How can a binder grip a surface where nonpolar side chains lie among acidic and basic ones? Covering the former is favorable, but stripping water from a charge is costly unless a partner replaces it. This is the problem posed by a site of helices, strands and loops on a bacterial DUF4288 domain-containing protein, and the binder facing it is a nanobody (VHH). Every effect on binding described here, like every structure, is a computational prediction rather than a measurement.

The target sequence: MIYRVTARFKPATAGELRRRLDDGTIAAQQPDGQEMVDSLRRAVVKDDGEVMWSERCYCQPPLTHERATILDHYFNDLTTEAIEDYQEYDGRPFMDYLDALVETPTARSDAT

The starting nanobody: EVQLVESGGGLVQPGGSLRLSCAASGFRTFSYAVIGWVRRAPGKGEELVAYIVVLNGATWYADSVKGRFTISADISKNTAYLQMNSLRVEDTAVYYCARVYFRGEDEVRLDYWGQGTLVTVSS

Structure prediction before any mutation:
């Protein structure tokens, strides 16, 4: 099943999540780590701070394993709705929001 | 370049109130910022007092100020505020605003410090 997921991001965890999306530690996790990484990279953040994406899950209830292992560490108030197919939502890229919340070695004004 | 400028400090009696402002400029997207207030009192180190996640309004407060101080932001004015109520002599400090950023396992880091605004609480 494919689900529309909405959740509230925990900004204090941004540094950890941003790193783990790139370093393979989430992608390697069973059963669906790569699907989770791909889905979060497509996520958007809305003007009210709500984060939204679509994700394939075979669990019942939906995302049960992913919540227990990954998602509940980074998000609150996660809700799901079954949908027909993957969707791309209007909003600003969640990855851009994560980048703004963290210092990167090459992009931010850490020298001052 | 990002700049943060504090204002609103002054002399106030114990039990009084004061509102500090932190005017921001130079952010690519101010609504994505996390803005914090830090205070430095004589003979003491720096204490992170509060921060606000501008985008969704989420806040954090140090235990020493919980219930007395309120942080807020106005995106249309690129400004964050610290409302300080029930002030005590021990709240006397120079108050700075800064950008808060996160660098892994709950590491809170601060940059773009303003010049500070003095708050004096005495009778």
């Amino acid at each position: 099943m494919i689900y529309r997921v909405t959740a509230r991001f925990k900004p204090a965890t941004a540094g950890e999540l941003r790193r783990r999306l790139d370093d393979g530690t989430i992608a390697a996790q069973q059963p669906d780590g790569q699907e989770m990484v791909d889905s979060l990279r497509r996520a958007v953040v809305k003007d009210d701070g709500e984060v939204m994406w679509s994700e394939r899950c075979y669990c019942q209830p939906p995302l049960t394993h992913e919540r227990a292992t990954i998602l509940d560490h980074y998000f609150n108030d996660l809700t799901t709705e079954a949908i027909e197919d993957y969707q791309e939502y209007d909003g600003r890229p969640f990855m851009d929001y994560l980048d703004a919340l963290v210092e990167t070695p090459t992009a931010r004004s850490d020298a001052t | 370049e990002v700049q943060l400028v504090e204002s609103g400090g002054g002399l106030v009696q114990p039990g009084g109130s004061l509102r500090l402002s932190c005017a921001a400029s130079g952010f690519r997207t101010f609504s994505y910022a996390v803005i914090g207030w830090v205070r430095r009192a004589p003979g003491k180190g720096e204490e992170l007092v509060a921060y606000i996640v501008v985008l969704n309004g989420a806040t954090w407060y140090a235990d020493s100020v919980k219930g007395r101080f309120t942080i807020s932001a106005d995106i249309s004015k690129n400004t964050a505020y610290l409302q300080m109520n029930s002030l005590r002599v021990e709240d006397t400090a120079v108050y700075y605003c800064a950008r808060v950023y996160f660098r892994g396992e709950d590491e809170v880091r601060l940059d773009y410090w303003g010049q500070g605004t003095l708050v004096t609480v005495s009778s």

Residues are numbered sequentially along each chain, without an antibody numbering scheme. Each round makes substitutions in the best design so far, called the reference.

What happens on changing leucine 55 to tryptophan in the binder's CDR2?

The substitution is predicted to be severely damaging and is dropped. Leu55 rests against the target's Gly49 and Tyr97, whereas the variant cannot be placed reliably on the target. The much larger indole may not fit that space.

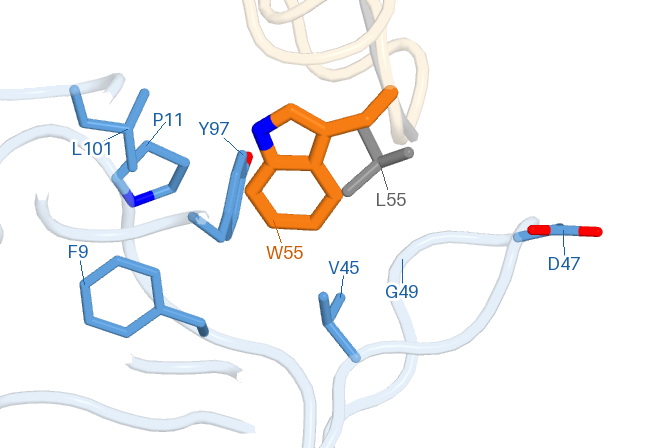
Leucine 55 (gray) to tryptophan (orange), overlaid on the reference pose, with target residues in blue, including Val45, Gly49 and Tyr97. These views use one predicted model apiece and draw its polar contacts as dashes; the text counts only contacts that most of the models share.

How does the nanobody respond to phenylalanine 102 to leucine, in CDR3?

Predicted binding diminishes sharply, so the reference stands. Phe102 lies against the target's Pro11 and Ala12 and makes a backbone-to-backbone hydrogen bond with its Leu101. With leucine, no dependable arrangement emerges, suggesting that being nonpolar is not enough here.

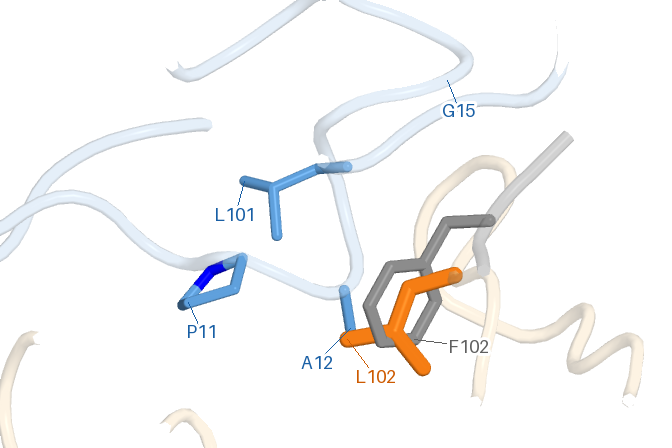
Phenylalanine 102 to leucine, overlaid on the reference pose, near target Pro11, Ala12, Gly15 and Leu101.

What follows from removing a hydroxyl in CDR1, by changing tyrosine 32 to phenylalanine?

This is predicted to be highly advantageous, and the variant becomes the reference. Tyr32 contacts the target's Arg92, Tyr97 and Ala100. Phe32 keeps those neighbors and adds Val45 and Asp96, while the binder's Ser31 gains a hydrogen bond to target Arg92. A ring with no hydroxyl to satisfy probably settles more easily against the nonpolar parts of this patch.

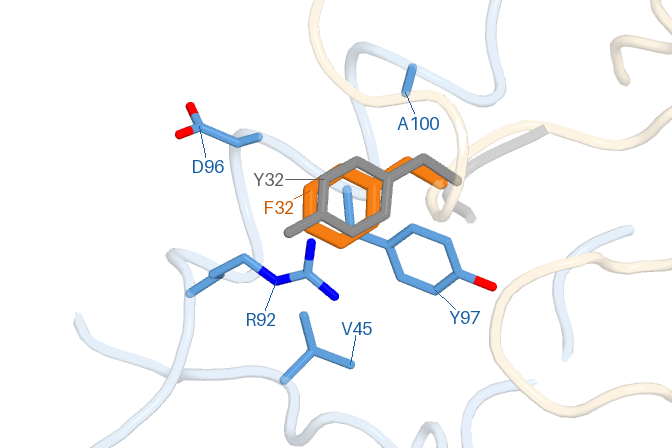
Tyrosine 32 to phenylalanine among target Val45, Arg92, Asp96, Tyr97 and Ala100.

In the same loop, what about threonine 29 to alanine with serine 31 to arginine?

The pair is predicted to diminish binding greatly and is discarded. Thr29 only grazes the target's Arg92, but Ser31 hydrogen-bonds to it. The variant's placement is uncertain. Trading that bond for a positive charge near another arginine is a plausible cause, though neither substitution is tested alone.

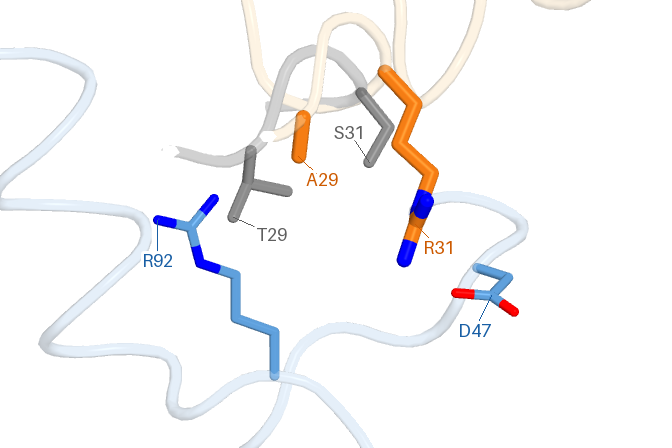
Serine 31 to arginine and threonine 29 to alanine, with target Asp47 and Arg92.

How does phenylalanine 32 to valine fare alongside tyrosine 112 to arginine in CDR3?

The combination is predicted to be very damaging, leaving the reference unchanged. It removes both the ring that spans the target's Val45 and Tyr97 patch and the tyrosine that hydrogen-bonds to its Thr104, and no convincing complex results. Valine may be too short to replace the ring, but either loss could matter.

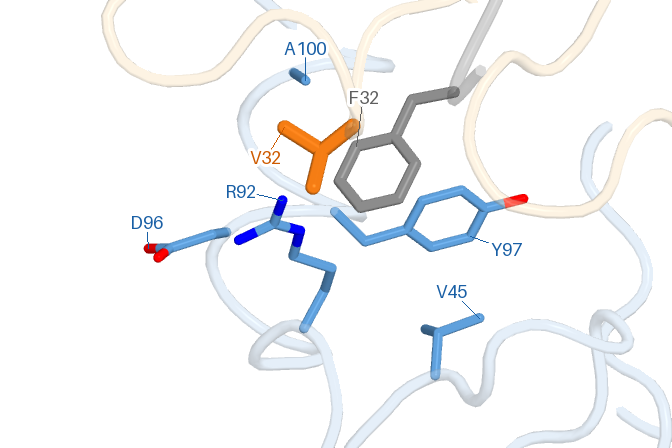
Phenylalanine 32 to valine beside target Val45, Arg92, Tyr97 and Ala100.

What does a new charge in CDR2 do, through alanine 58 to aspartate?

It is predicted to be tolerated, without clear gain, and is not kept. Ala58 has no lasting contact, while Asp58 forms a salt bridge with the target's Arg8. The attraction may only repay the cost of drawing both charges partly out of water.

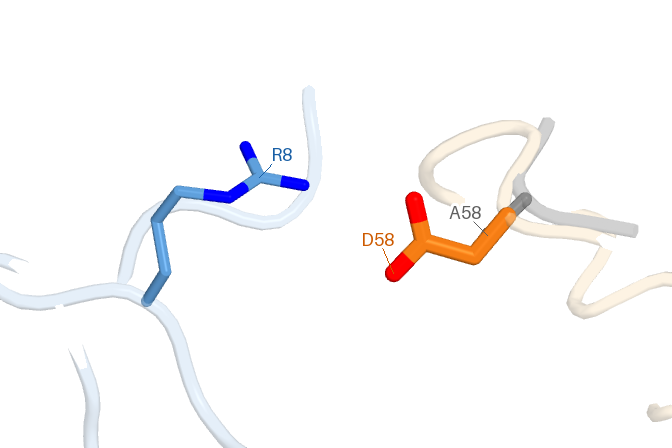
Alanine 58 to aspartate, with target Arg8.

And a charge reversal in CDR3, arginine 109 to glutamate?

Predicted binding is essentially unchanged, and the reference stays. Neither side chain holds a stable contact with the target. Elsewhere the binder's Arg28 meets the target's terminal Thr112 and hydrogen-bonds to its backbone, to no evident benefit.

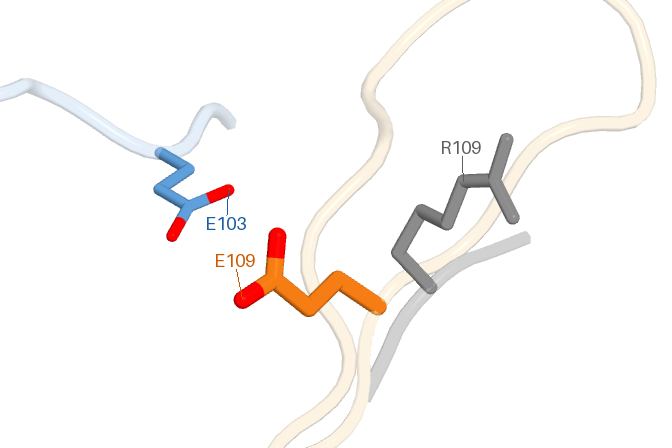
Arginine 109 to glutamate, with target Glu103.

What if arginine 109 to glutamate comes with arginine 103 to leucine, also in CDR3?

Together they are predicted to boost binding, and both enter the reference. Binder position 103 keeps its backbone hydrogen bond to target Arg19, and Glu109 now leans on target Thr104. The binder's Tyr101 also reaches the target's Thr104 and Pro105, and Phe102 gains a backbone hydrogen bond with target Gly15.

Removing a positive charge near Arg19 may let the loop sit closer. Since Glu109 alone is neutral, the gain seems to need Leu103, by itself or in partnership.

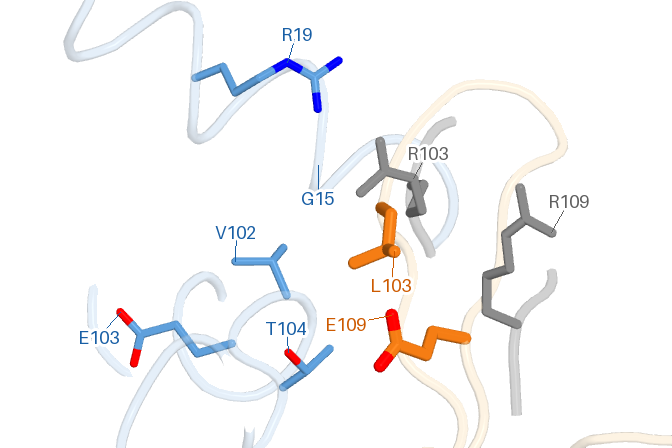
Arginine 103 to leucine and arginine 109 to glutamate, with target Gly15, Arg19, Glu103 and Thr104.

What results from combining phenylalanine 32 to histidine, tyrosine 101 to lysine and glycine 104 to isoleucine?

Binding is predicted to diminish steeply, and none is retained. In the reference, Phe32 covers the patch around target Tyr97, Tyr101 lies along target residues Val102 to Pro105, and Gly104 in CDR3 skims target Ala12 and Arg19. The variant finds no reliable position. Making two well-placed aromatic residues more polar could explain this, although the three effects cannot be separated.

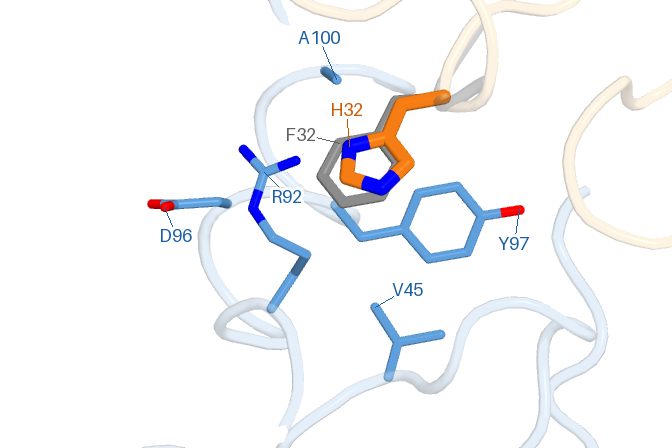
Phenylalanine 32 to histidine, overlaid on the reference pose, among target Val45, Arg92, Tyr97 and Ala100.

Within CDR3, how do phenylalanine 102 to tyrosine, glutamate 107 to valine and glutamate 109 to glycine act together?

They are predicted to be damaging and are set aside. Tyr102 still touches the target's Pro11 and Ala12 and now rests on its Leu101, but loses the backbone bond with its Gly15. Gly109 gives up target Thr104, and position 107 makes no persistent contact either way. The binder shifts, parting its Leu55 from target Asp47 and its Leu103 from target Arg19. The cost appears spread across the interface, with no single substitution clearly responsible.

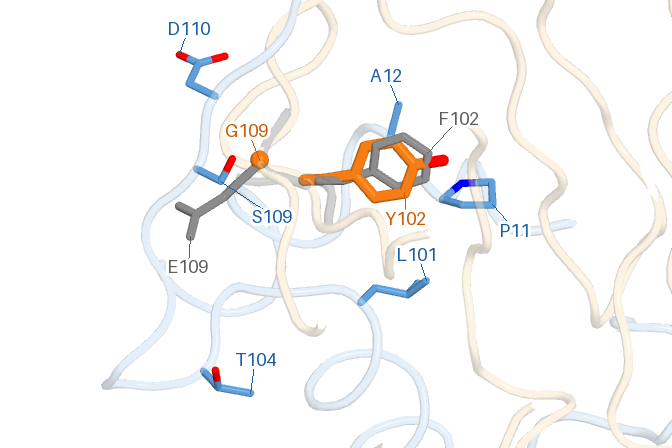
Phenylalanine 102 to tyrosine and glutamate 109 to glycine, with target Pro11, Ala12, Leu101 and Thr104.

What comes of one substitution in each CDR: arginine 28 to lysine, asparagine 56 to aspartate and aspartate 111 to alanine?

This round is predicted to be advantageous, and all three are carried forward. Asn56 only brushes the target's Phe9, Pro11, Asp48 and Gly49, whereas Asp56 forms a salt bridge with its Arg8. Binder position 28 has no stable contact before or after, and position 111 stays against target Pro105.

The salt bridge is an appealing explanation, but Asp58 reached the same arginine without benefit. Alanine may also suit the nonpolar proline ring better than aspartate does, so the credit belongs to the set.

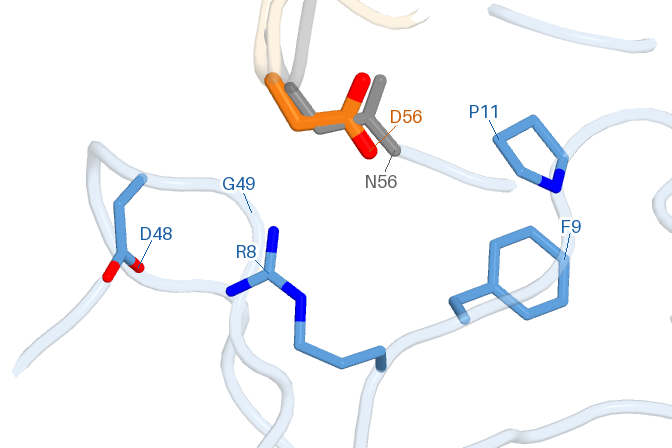
Asparagine 56 to aspartate, with target Arg8, Phe9, Pro11, Asp48 and Gly49.

What is the effect of glutamate 105 to serine in CDR3?

The substitution is predicted to be neutral and is not adopted. Neither residue engages the target consistently, which probably explains why this charge matters little.

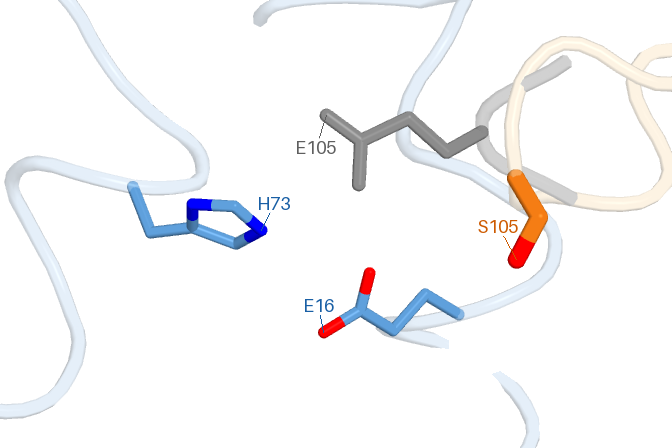
Glutamate 105 to serine, with target Glu16 and His73.

How does the same loop take phenylalanine 102 to methionine?

Methionine is predicted to be tolerated, though the reference keeps phenylalanine. Met102 loses the side-chain contacts with target Pro11 and Ala12 but preserves the backbone hydrogen bonds with target Gly15 and Leu101. Backbone placement may therefore count for more than the ring. Flexible methionine perhaps fits where leucine's forked tip cannot, but the contacts do not settle that difference.

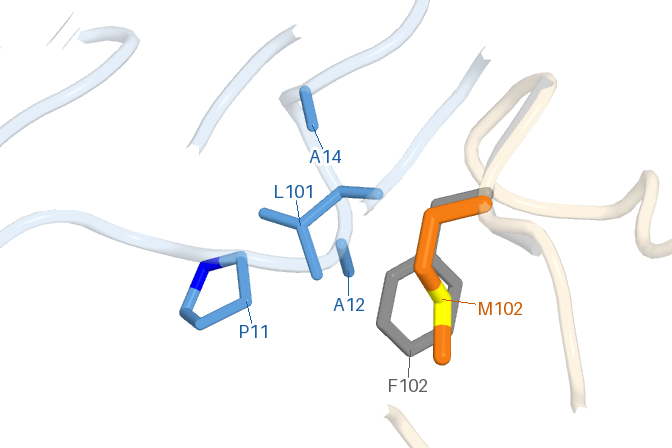
Phenylalanine 102 to methionine near target Pro11, Ala12, Ala14 and Leu101.

Back in CDR1, what does threonine 29 to lysine do?

Predicted binding stays about level, so threonine remains. Lys29 makes fuller contact with the target's Arg92 than Thr29 does, but brings like charges together, and the binder's Ser31 loses its hydrogen bond to that arginine. The gain and the losses may cancel.

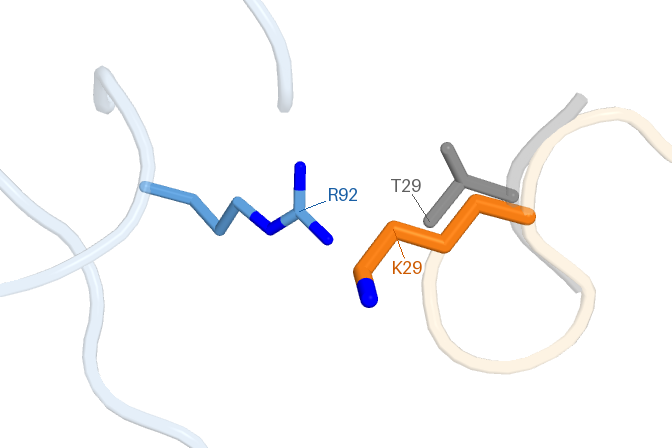
Threonine 29 to lysine beside target Arg92.

What happens with tyrosine 101 to tryptophan plus glutamate 109 to serine?

The pair is predicted to be strongly damaging and is rejected. Trp101 keeps the tyrosine's contacts, adds target Leu101, and hydrogen-bonds to the backbone of target Ala100 and Glu103. Yet Ser109 scarcely reaches target Thr104, the binder's Asp56 loses its salt bridge, and its Phe102 loses the bond with target Gly15. The larger ring may gain local contacts at the expense of the overall fit, though serine could contribute too.

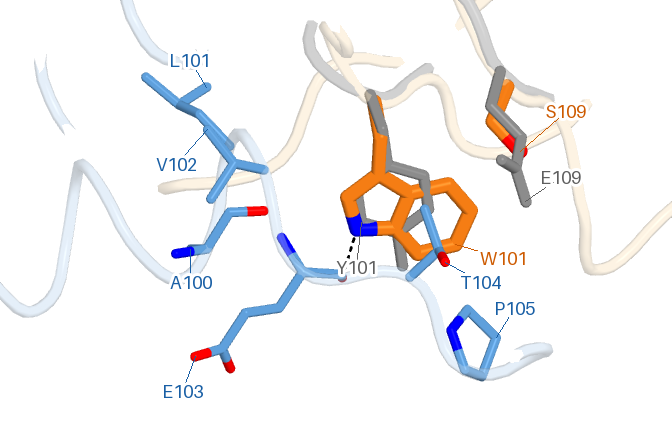
Tyrosine 101 to tryptophan and glutamate 109 to serine, along target residues Ala100 to Pro105.

Near the start of CDR3, how does arginine 99 to tyrosine fare?

It is predicted to diminish binding, and arginine stays. Both side chains hydrogen-bond to the backbone of the target's Ala100, so the contacts leave this result unexplained.

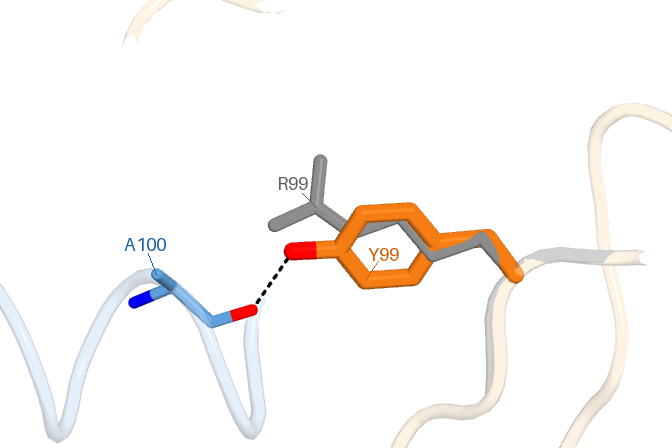
Arginine 99 to tyrosine, with target Ala100.

What follows from phenylalanine 32 to tyrosine together with glutamate 109 to leucine?

A large loss of binding is predicted, and the reference holds. Leu109 maintains the contact with target Thr104. Tyr32 hydrogen-bonds to target Arg92 but loses target Val45, and the binder's Ser31 no longer bonds to Arg92. This mirrors the earlier single substitution at position 32, making the hydroxyl the likelier cause without clearing leucine.

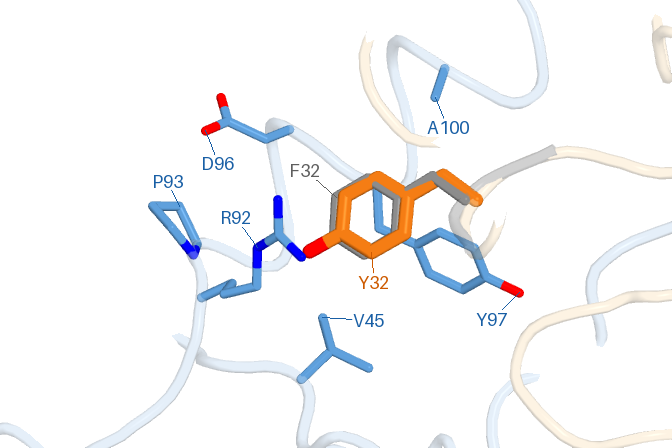
Phenylalanine 32 to tyrosine among target Val45, Arg92, Asp96, Tyr97 and Ala100.

What about phenylalanine 32 to asparagine with glycine 104 to arginine?

These are predicted to be damaging, and neither is kept. Asn32 hydrogen-bonds to the target's Arg92 and still meets its Tyr97 and Ala100, but loses Val45 and Asp96. Where Gly104 made only glancing contact, Arg104 places a positive charge near target Arg19. Reduced packing and repulsion may both contribute.

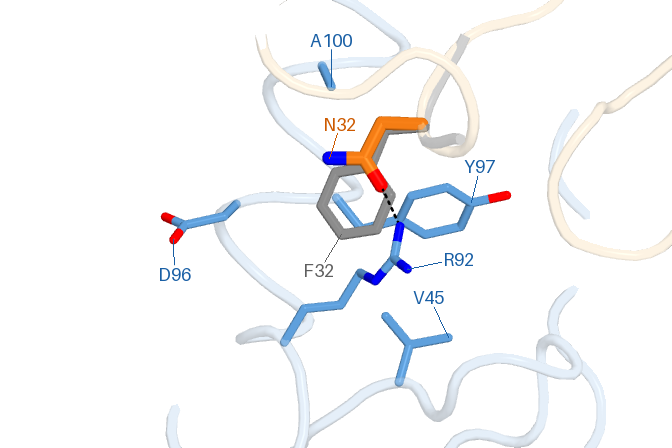
Phenylalanine 32 to asparagine among target Val45, Arg92, Asp96, Tyr97 and Ala100.

The best design overall is the reference carrying Lys28, Phe32, Asp56, Leu103, Glu109 and Ala111. It is predicted to bind far better than the starting nanobody, with a confidently modelled interface.

Its sequence: EVQLVESGGGLVQPGGSLRLSCAASGFKTFSFAVIGWVRRAPGKGEELVAYIVVLDGATWYADSVKGRFTISADISKNTAYLQMNSLRVEDTAVYYCARVYFLGEDEVELAYWGQGTLVTVSS

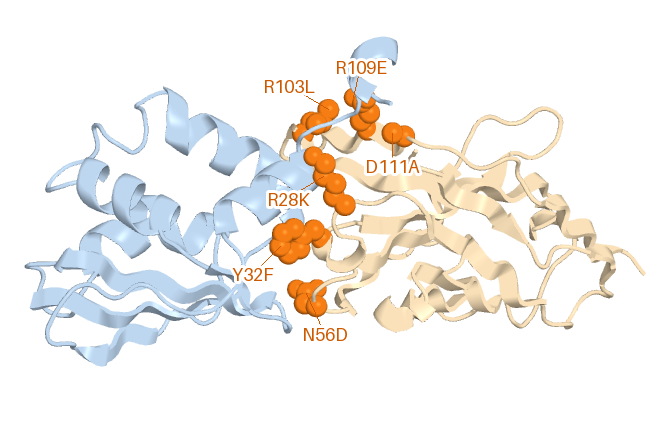
The final complex, with the target pale blue, the binder pale orange and the side chains that differ from the start as orange spheres.

What, then, does this target want from a binder? In CDR1, the predictions favor phenylalanine at 32 against the target's Val45, Tyr97 and Ala100, with Ser31 bonding to its Arg92. In CDR2 they favor a moderately sized nonpolar residue, leucine, at 55, and the best design pairs an acid at 56 with target Arg8.

In CDR3, they favor arginine at 99, tyrosine at 101 along the target's Val102 to Pro105, and phenylalanine or methionine at 102, with its backbone bonded to target Gly15 and Leu101. Uncharged Leu103 and Ala111, like Asp56 and Glu109, are supported only as parts of combinations.

The predictions argue against tryptophan at binder position 55, tyrosine at 99 and leucine at 102. With less certainty, because most were tried in combination, they also discourage polar or small residues at 32, tryptophan or lysine at 101, and arginines facing the target's Arg19 or Arg92. An added contact appears worthwhile only if the rest of the interface survives it.